Interviewer: The target is a histidine kinase from Erwiniaceae, possibly just one domain of it: MQQIATSESQIMDYFKTAGAHLTKEKETIAEIYAEVLACKSFVNNKDLIRALLERLECESDVVKLDIYRNALEAVLQRTPGDIF

The starting nanobody, numbered sequentially along its chain, is: QVQLQESGGGLVQAGGSLRLSCAASGTISRILIMGWYRQAPGKEREFVAAILRGGDAFYADSVKGRFTISRDNAKNTVYLQMNSLKPEDTAVYYCAVLTQNRATGTLNTYWGQGTQVTVSS

A model of the two together, with the target as the first chain:
């Protein structure tokens, strides 16, 4: 198995276990993965952070903003070693 | 390039307070996120807190309600007010910033050298 699954695996594993109730946040992360993979061969944590920051800046719906904040929190908490 | 200068670490008794500071200088692009990570001996570096340009703050569960992050955008400085300190908070605390080059959109991460925080019981 190659090295491509380190950070992605940790984040997606969180949503399979302790974060399973965060359905909309998981869907948001999956959408971002799809968007990035249209342009790159893999997704790193900076790609997720960039996309979430853009959504936070452009969104006005408070429910969606809460989803994006929760998703960003999950990414930040599962990014040991290489911040952001 | 960006240089980070941390200060404010030290030895404190449990229940006490410390305030960490980290000033960014040099060729500074847009600073998107400023934050703090910590590493205790024998453990992985873990997230503590981060603050966005707009002021939204995020905290690890273990520090919520005890730590407060803030930033002074005019001074490119981030602060971490640490109250009700516990021996479990003992670690080297690292400042980190995520910048964006305005011309290219490239993201860069910069780390401080770390400051020791020791909480005695």
């Amino acid at each position: 198995m190659q090295q491509i699954a380190t950070s992605e695996s940790q984040i997606m594993d969180y949503f399979k276990t302790a974060g399973a109730h965060l359905t909309k946040e998981k869907e948001t992360i999956a959408e971002i993965y799809a968007e990035v993979l249209a342009c790159k061969s893999f997704v790193n944590n900076k790609d997720l952070i960039r996309a979430l920051l853009e959504r936070l800046e452009c969104e006005s719906d408070v429910v969606k903003l809460d989803i994006y904040r929760n998703a960003l929190e999950a990414v930040l908490q599962r990014t040991p070693g290489d911040i952001f | 390039q960006v240089q980070l200068q941390e200060s404010g670490g030290g030895l404190v008794q449990a229940g006490g307070s410390l305030r960490l500071s980290c000033a960014a200088s040099g060729t500074i692009s847009r600073i998107l996120i400023m934050g703090w990570y910590r590493q205790a001996p024998g453990k992985e570096r873990e997230f503590v807190a981060a603050i966005l340009r707009g002021g939204d703050a995020f905290y690890a569960d273990s520090v919520k309600g005890r730590f407060t992050i803030s930033r002074d955008n005019a001074k490119n400085t981030v602060y971490l007010q640490m109250n009700s300190l516990k021996p479990e908070d003992t670690a080297v605390y690292y400042c980190a910033v995520l910048t964006q080059n305005r011309a290219t959109g490239t993201l860069n991460t910069y780390w401080g050298q770390g400051t020791q925080v020791t909480v005695s019981s």

Designer: All the structures and binding changes here are computational predictions, not observations.

Interviewer: The first trial is A57->R, in the binder's CDR2, where the alanine has no steady contact with the target. Would that be a step backward?

Designer: No, the prediction is more like standing still. The arginine finds no lasting partner either, which probably explains it, although binder Y37 and W111 pick up contact with target G81. The starting sequence remains the working design.

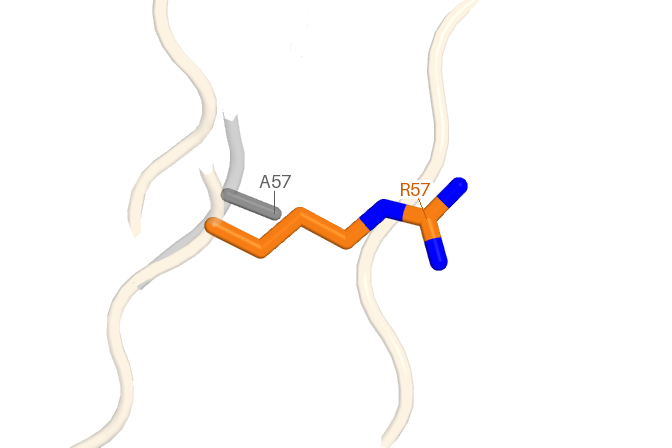
Binder mutation A57->R, with no target residue near enough to draw; close-ups show the old side chain in gray, the new in orange and target residues in blue. The close-ups each come from a single predicted structure, whose polar contacts are dashed; the text counts only contacts that most of the models share.

Interviewer: Binder F58, also in CDR2, lies against target R69, L72, E73 and L76. Does F58->H weaken or strengthen binding?

Designer: It weakens predicted binding, and we keep phenylalanine. No reliable arrangement of the complex emerges, so I can't describe new contacts. A smaller, more polar ring is plausibly a poor match for the target's leucines.

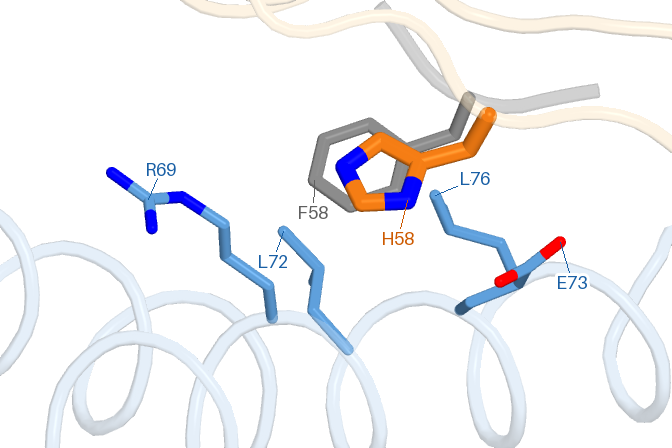
Binder F58->H with target R69, L72, E73 and L76.

Interviewer: In the same loop, L52 touches target L53 and L72. Could L52->F cost the binder some grip?

Designer: Yes, the modelled grip loosens. Phenylalanine keeps target L53 but loses L72, apparently giving up a contact without reaching anything new. Leucine stays.

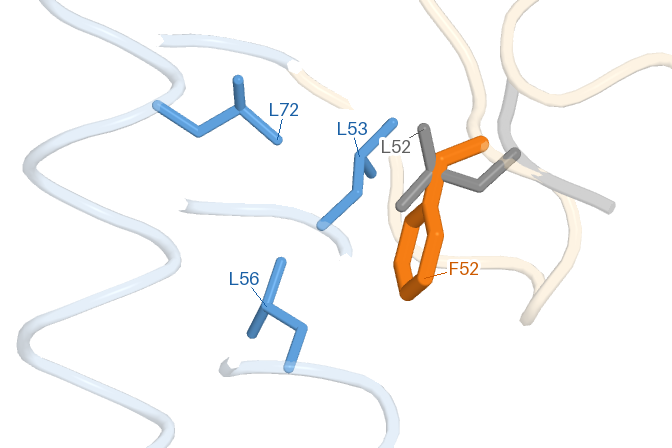
Binder L52->F with target L53, L56 and L72.

Interviewer: What consequence does L52->M have, putting a flexible chain against those same target leucines?

Designer: Computed binding becomes weaker, so it isn't kept. Methionine touches both L53 and L72, so the contacts don't explain the loss. Its flexibility may carry a cost that no added contact repays.

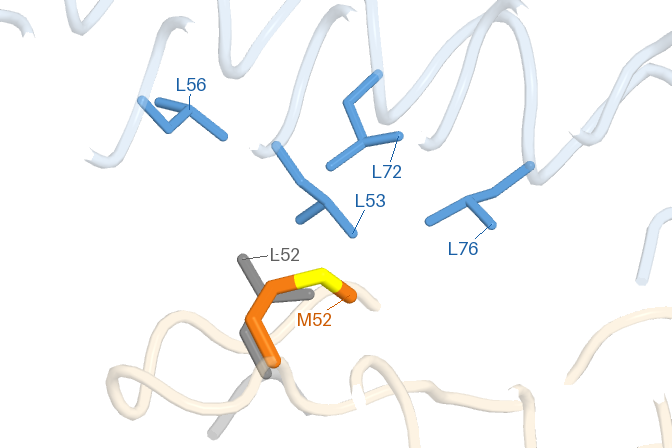
Binder L52->M with target L53, L56, L72 and L76.

Interviewer: Next is L32->I/D56->E/L98->F. Binder L32 in CDR1 touches target L53, D56 in CDR2 forms a salt bridge with target R69, and L98 in CDR3 only grazes target K46 and I49. In short, what is the expected effect?

Designer: It is expected to diminish binding greatly, and the set is dropped. The complex can't be placed with confidence. Altered branching, a longer acid or a bulky ring could each disturb the fit, but I can't single one out.

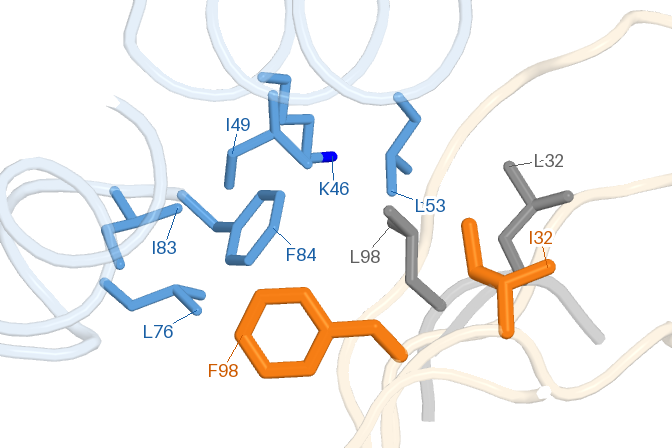
Binder L98->F and L32->I with target K46, I49, L53, L76, I83 and F84.

Interviewer: Binder S29 in CDR1 has no lasting target contact. Does S29->D bring stronger binding than the working design has?

Designer: No, predicted binding about matches it, and serine stays. The aspartate also stays clear of the target, so its charge seems to have nothing to act on. Binder Y37 loses touch with target I83, at no evident cost.

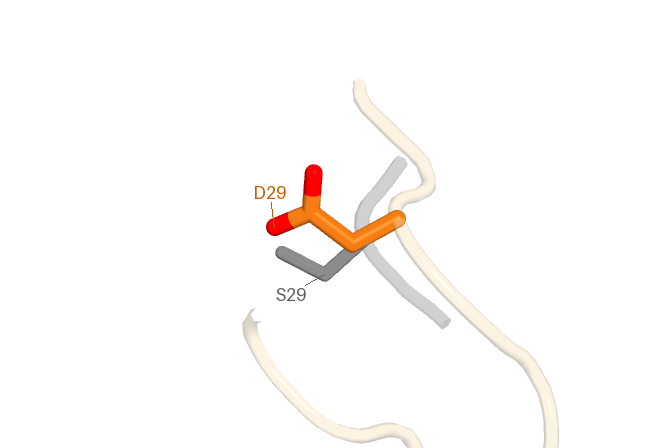
Binder S29->D, with no target residue close enough to draw.

Interviewer: Back to binder L98 and its faint contact with target K46 and I49. Would L98->Y alone be a step backward?

Designer: Yes, predicted binding worsens, so we keep leucine. Tyrosine meets F84 at the target's chain end instead. Binder L107 gains target I49 and W111 gains G81, while Y37 loses I83. The ring may be crowding the target's tail without engaging the helix that carries K46 and I49.

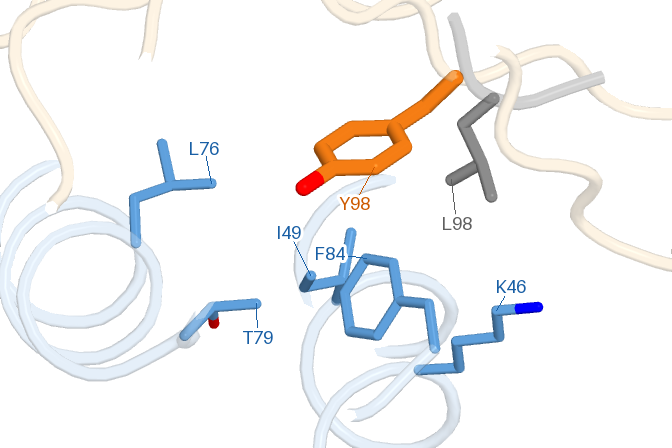
Binder L98->Y with target K46, I49, L76, T79 and F84.

Interviewer: Binder R30 in CDR1 makes a salt bridge with target E57. Does R30->H weaken or strengthen binding?

Designer: Neither; it's about steady in the model, and arginine stays. Histidine has no stable contact, binder A57 gains a backbone hydrogen bond to target R69, and binder Y37 loses target I83. Either the bridge is worth little in this design or the new bond offsets it.

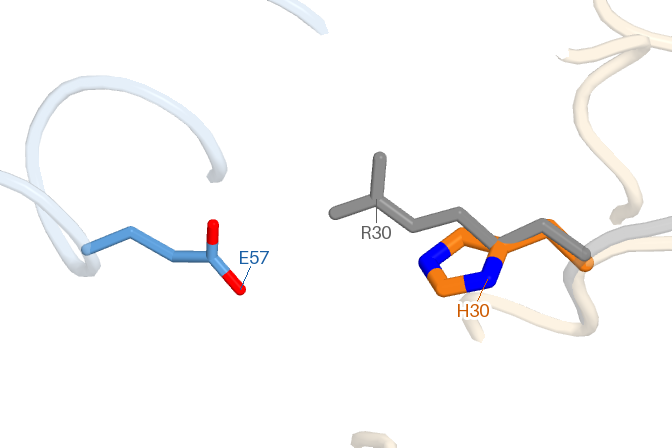
Binder R30->H with target E57.

Interviewer: Binder T109 in CDR3 hydrogen-bonds to the backbone of target I83 and rests against I83 and F84. Could T109->L cost some grip?

Designer: Yes, the predicted grip loosens, and the mutation is dropped. Leucine retains only F84, while binder Y37 loses target I83 and W111 gains G81. Leucine's side chain can't hydrogen-bond, so it probably removes a polar interaction without supplying another.

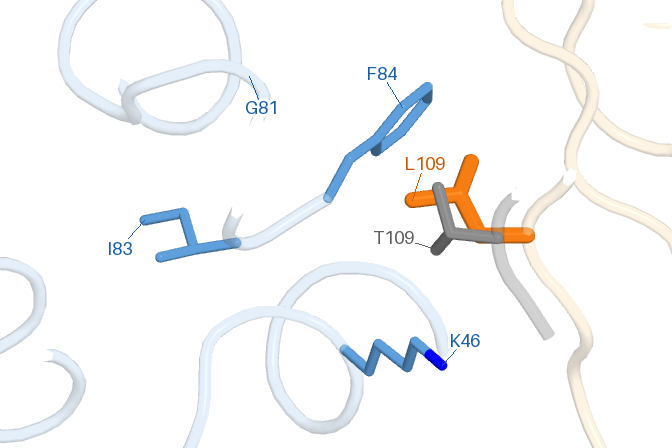
Binder T109->L with target K46, G81, I83 and F84.

Interviewer: What consequence does T109->D have, again replacing the threonine that holds target I83 and F84?

Designer: Computed binding becomes stronger, and this is now the working design. Aspartate leaves the tail and lies against target K46, forming a salt bridge. Pairing with a positive charge on the helix seems worth more than threonine's hold on the tail, and leucine could offer no such exchange.

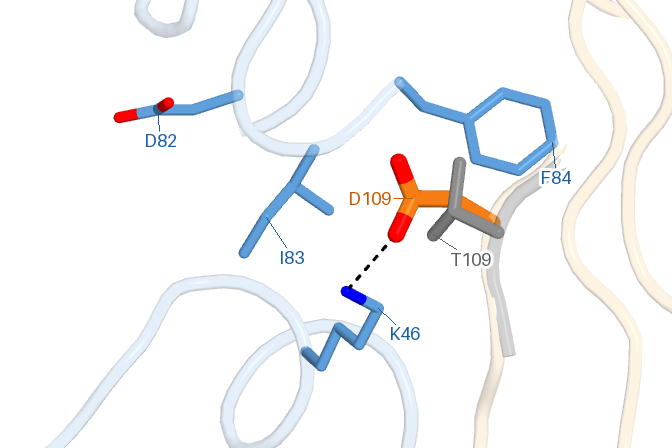
Binder T109->D with target K46, D82, I83 and F84.

Interviewer: With D109 in place, we try L52->W, where the binder's leucine still touches target L53 and L72. Briefly, what do you expect?

Designer: It is expected to enhance binding, and W52 joins the working design. Tryptophan gives up L72 but spreads across target L53, L56 and E57. Binder Y59 gains a backbone hydrogen bond to target E73, and binder D61 gains hydrogen bonds to target Q77. The broad ring probably succeeds by reaching helical surface that phenylalanine and methionine missed, though they were tried before D109 was present.

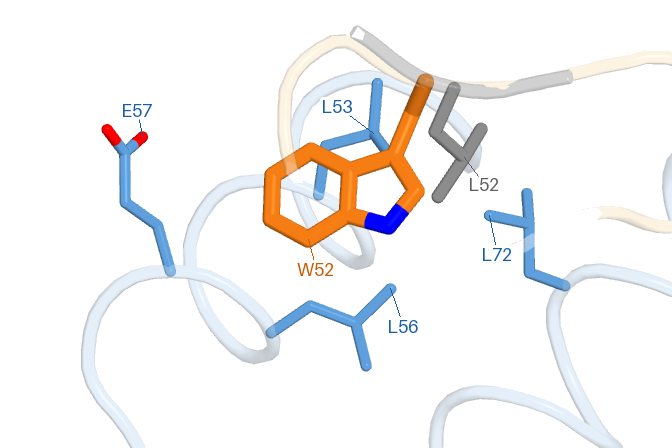
Binder L52->W with target L53, L56, E57 and L72.

Interviewer: Binder F58 still sits against target R69, L72, E73 and L76. Does F58->Y give stronger binding?

Designer: No, predicted binding weakens sharply, and phenylalanine stays. Tyrosine touches the same residues, but binder Y59 loses its bond to target E73, and binder D61 loses a hydrogen bond and close contact with target Q77. I infer that the hydroxyl is hard to accommodate and displaces the neighbouring stretch of binder.

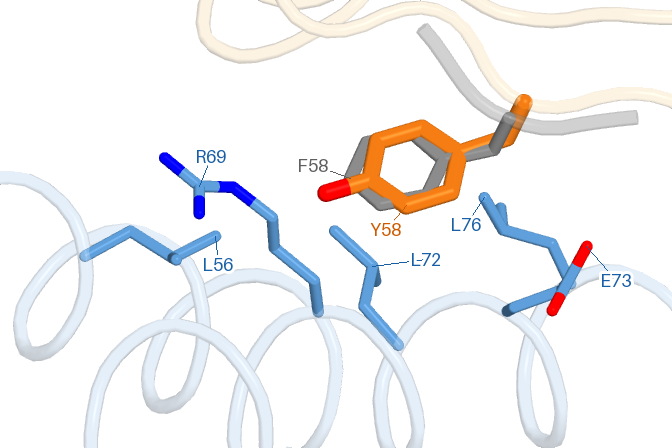
Binder F58->Y with target L56, R69, L72, E73 and L76.

Interviewer: Now D56->Y/A96->Q/L98->W. In the working design, binder D56 lies against target R69 and forms a salt bridge with it, A96 in CDR3 touches target F84, and L98 touches target K46, I49 and F84. Would this be a step backward?

Designer: No, it's a predicted step forward, and all three mutations are carried on. The binder shifts its position. Y56 rests against R69 without the bridge, Q96 has no steady contact, and W98 covers target K46, I49, R50 and L53. Binder L32 gains target E57, and binder Y37 and R45 gain target G81, while binder I33 and Y37 release F84 and Y37 also leaves I83. Broader coverage of the helix is a plausible reason, but this trial can't apportion the credit.

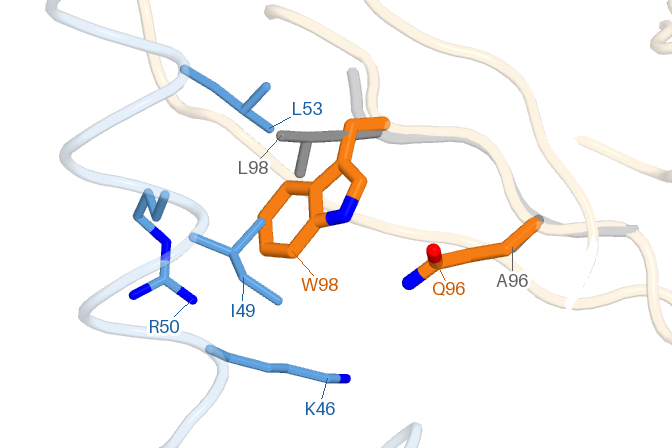
Binder L98->W and A96->Q with target K46, I49, R50 and L53, the old binder laid onto the new pose.

Interviewer: Binder R30 still pairs with target E57. Does R30->Q weaken or strengthen binding?

Designer: It weakens it in the model, so arginine stays. Glutamine makes a neutral hydrogen bond to E57, and binder W111 loses its bond to the backbone of target D82. Since histidine was tolerated earlier, the charge may matter more in the shifted pose, or the loss may come from the lost D82 bond.

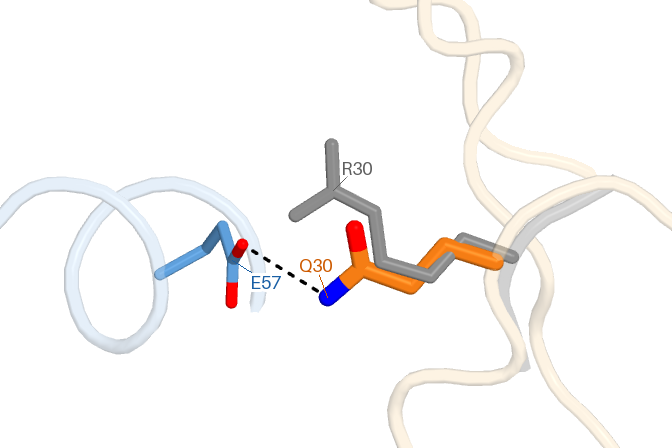
Binder R30->Q with target E57.

Interviewer: Consider W52->L/F58->L/W98->L. Binder W52 covers target L53, L56 and E57; F58 covers target R69, L72, E73 and L76; and W98 covers target K46, I49, R50 and L53. Could these leucines cost some grip?

Designer: Yes, the predicted grip loosens greatly, and the rings stay. Binder L52 touches target L53 and L72, binder L58 misses target L76, and binder L98 just brushes target I49. Binder Y37 also loses target G81, and D61 loses its backbone bond to Q77. Leucines probably leave too much surface uncovered, though I can't separate their shares.

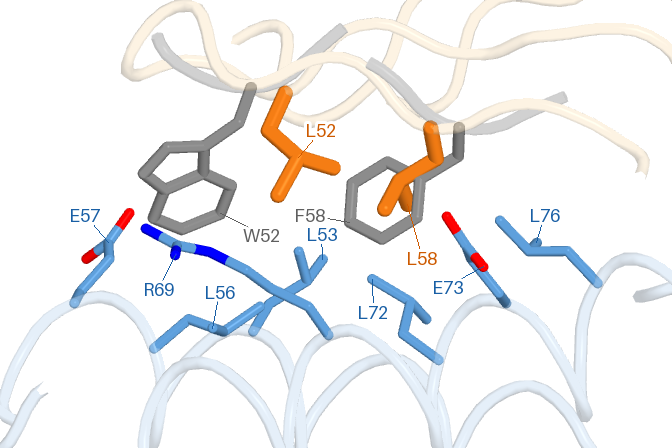
Binder F58->L and W52->L with target L53, L56, E57, R69, L72, E73 and L76.

Interviewer: What consequence does W52->L/Y56->D/W98->L have? It replaces the same tryptophans along target K46 to E57, plus the tyrosine against target R69.

Designer: Computed binding becomes much weaker, and the working design stands. Binder D56 regains its bridge to R69, L52 returns to target L53 and L72, and L98 touches only target F84. Binder E44 loses target P80, and R45 loses its backbone bond with G81. Even with binder F58 intact, the restored bridge apparently can't make up for the missing rings.

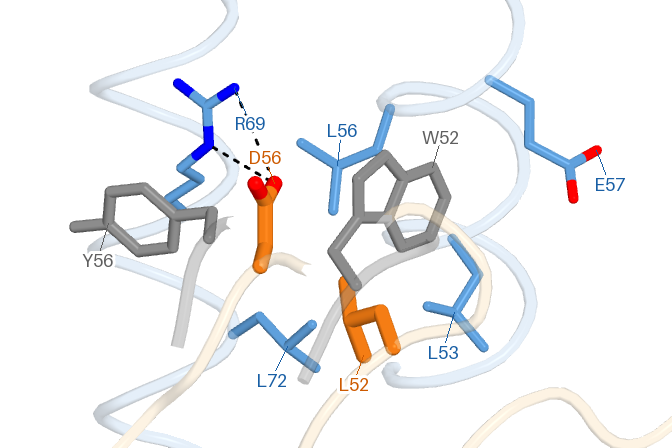
Binder W52->L and Y56->D with target L53, L56, E57, R69 and L72.

Interviewer: Binder S29 remains without a steady partner. What is the expected effect of S29->V?

Designer: Essentially no effect is expected, and serine stays. Valine doesn't engage the target any more than aspartate did, which suggests this position lies outside the interface.

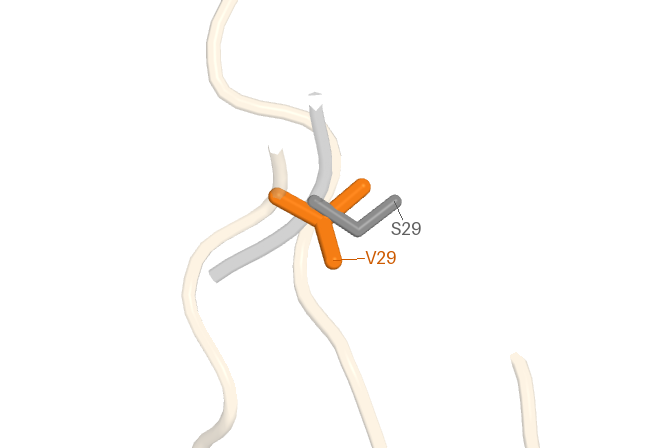
Binder S29->V, with no target residue near enough to draw.

Interviewer: Does F58->I, replacing the binder's ring against target R69, L72, E73 and L76, bring stronger binding?

Designer: No, modelled binding weakens a great deal, so it is dropped. Isoleucine reaches only E73. Binder D61 and W111 lose hydrogen bonds to target Q77 and D82, and binder L107 loses target L53. Hydrophobicity alone seems insufficient. With histidine and tyrosine also faring badly, this site appears to need a flat, nonpolar ring of phenylalanine's size.

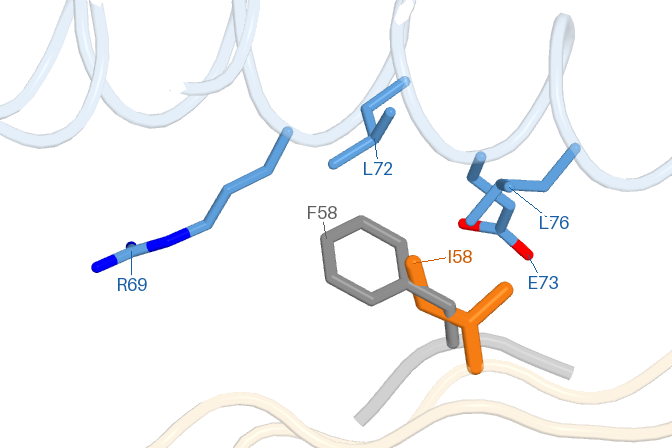
Binder F58->I with target R69, L72, E73 and L76.

Interviewer: Binder W98 spans target K46, I49, R50 and L53. Would W98->K be a step backward?

Designer: Yes, predicted binding worsens markedly, and tryptophan stays. Lysine touches only I49, and contacts rearrange elsewhere, with binder E44 losing target P80 and L107 losing target L53. A thin chain covers less surface, and its positive charge is probably unwelcome near target K46 and R50. This single mutation supports a real role for W98 in the working design.

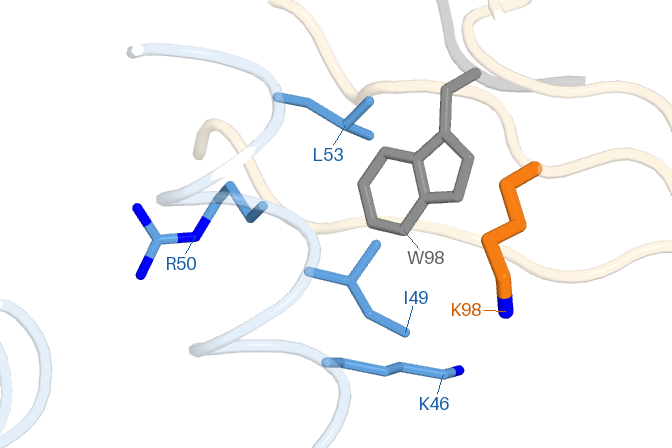
Binder W98->K with target K46, I49, R50 and L53.

Interviewer: Which design comes out best overall?

Designer: The one carrying L52->W/D56->Y/A96->Q/L98->W/T109->D. It is predicted to bind far better than the start, with a confidently modelled interface. Its sequence is: QVQLQESGGGLVQAGGSLRLSCAASGTISRILIMGWYRQAPGKEREFVAAIWRGGYAFYADSVKGRFTISRDNAKNTVYLQMNSLKPEDTAVYYCQVWTQNRATGTLNDYWGQGTQVTVSS

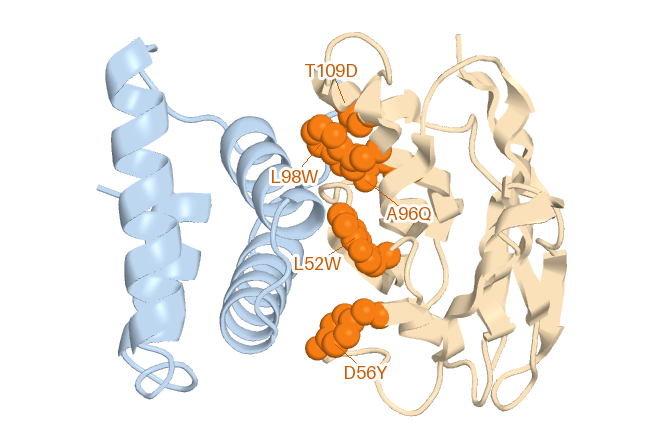
The whole final complex, with the target in pale blue, the binder in pale orange and side chains that differ from the start as orange spheres.

Interviewer: What does this target want from a binder?

Designer: The predictions favor broad aromatic side chains laid over its helices, with complementary charges alongside. Binder W52 covers target L53, L56 and E57, binder W98 covers target K46, I49, R50 and L53, and binder F58 fits against target R69, L72, E73 and L76. An acid at binder 109 suits target K46, and arginine at binder 30 is worth keeping opposite target E57. The framework adds support, with D61 and K64 meeting target Q77 and E73, and Y37, E44, R45 and W111 holding the target's loop from P80 to I83. Binder Y56 and Q96 belong to the best design, but neither was tested alone.

The predictions argue against treating rings as interchangeable: phenylalanine at binder 52, tyrosine at 98, and tyrosine or histidine at 58 all lose ground. They also disfavor methionine at 52, isoleucine at 58, lysine at 98 and leucine at 109. The mutations tried at binder 29 and 57 change little, so the favored approach is to match shape and charge where the binder meets the helices.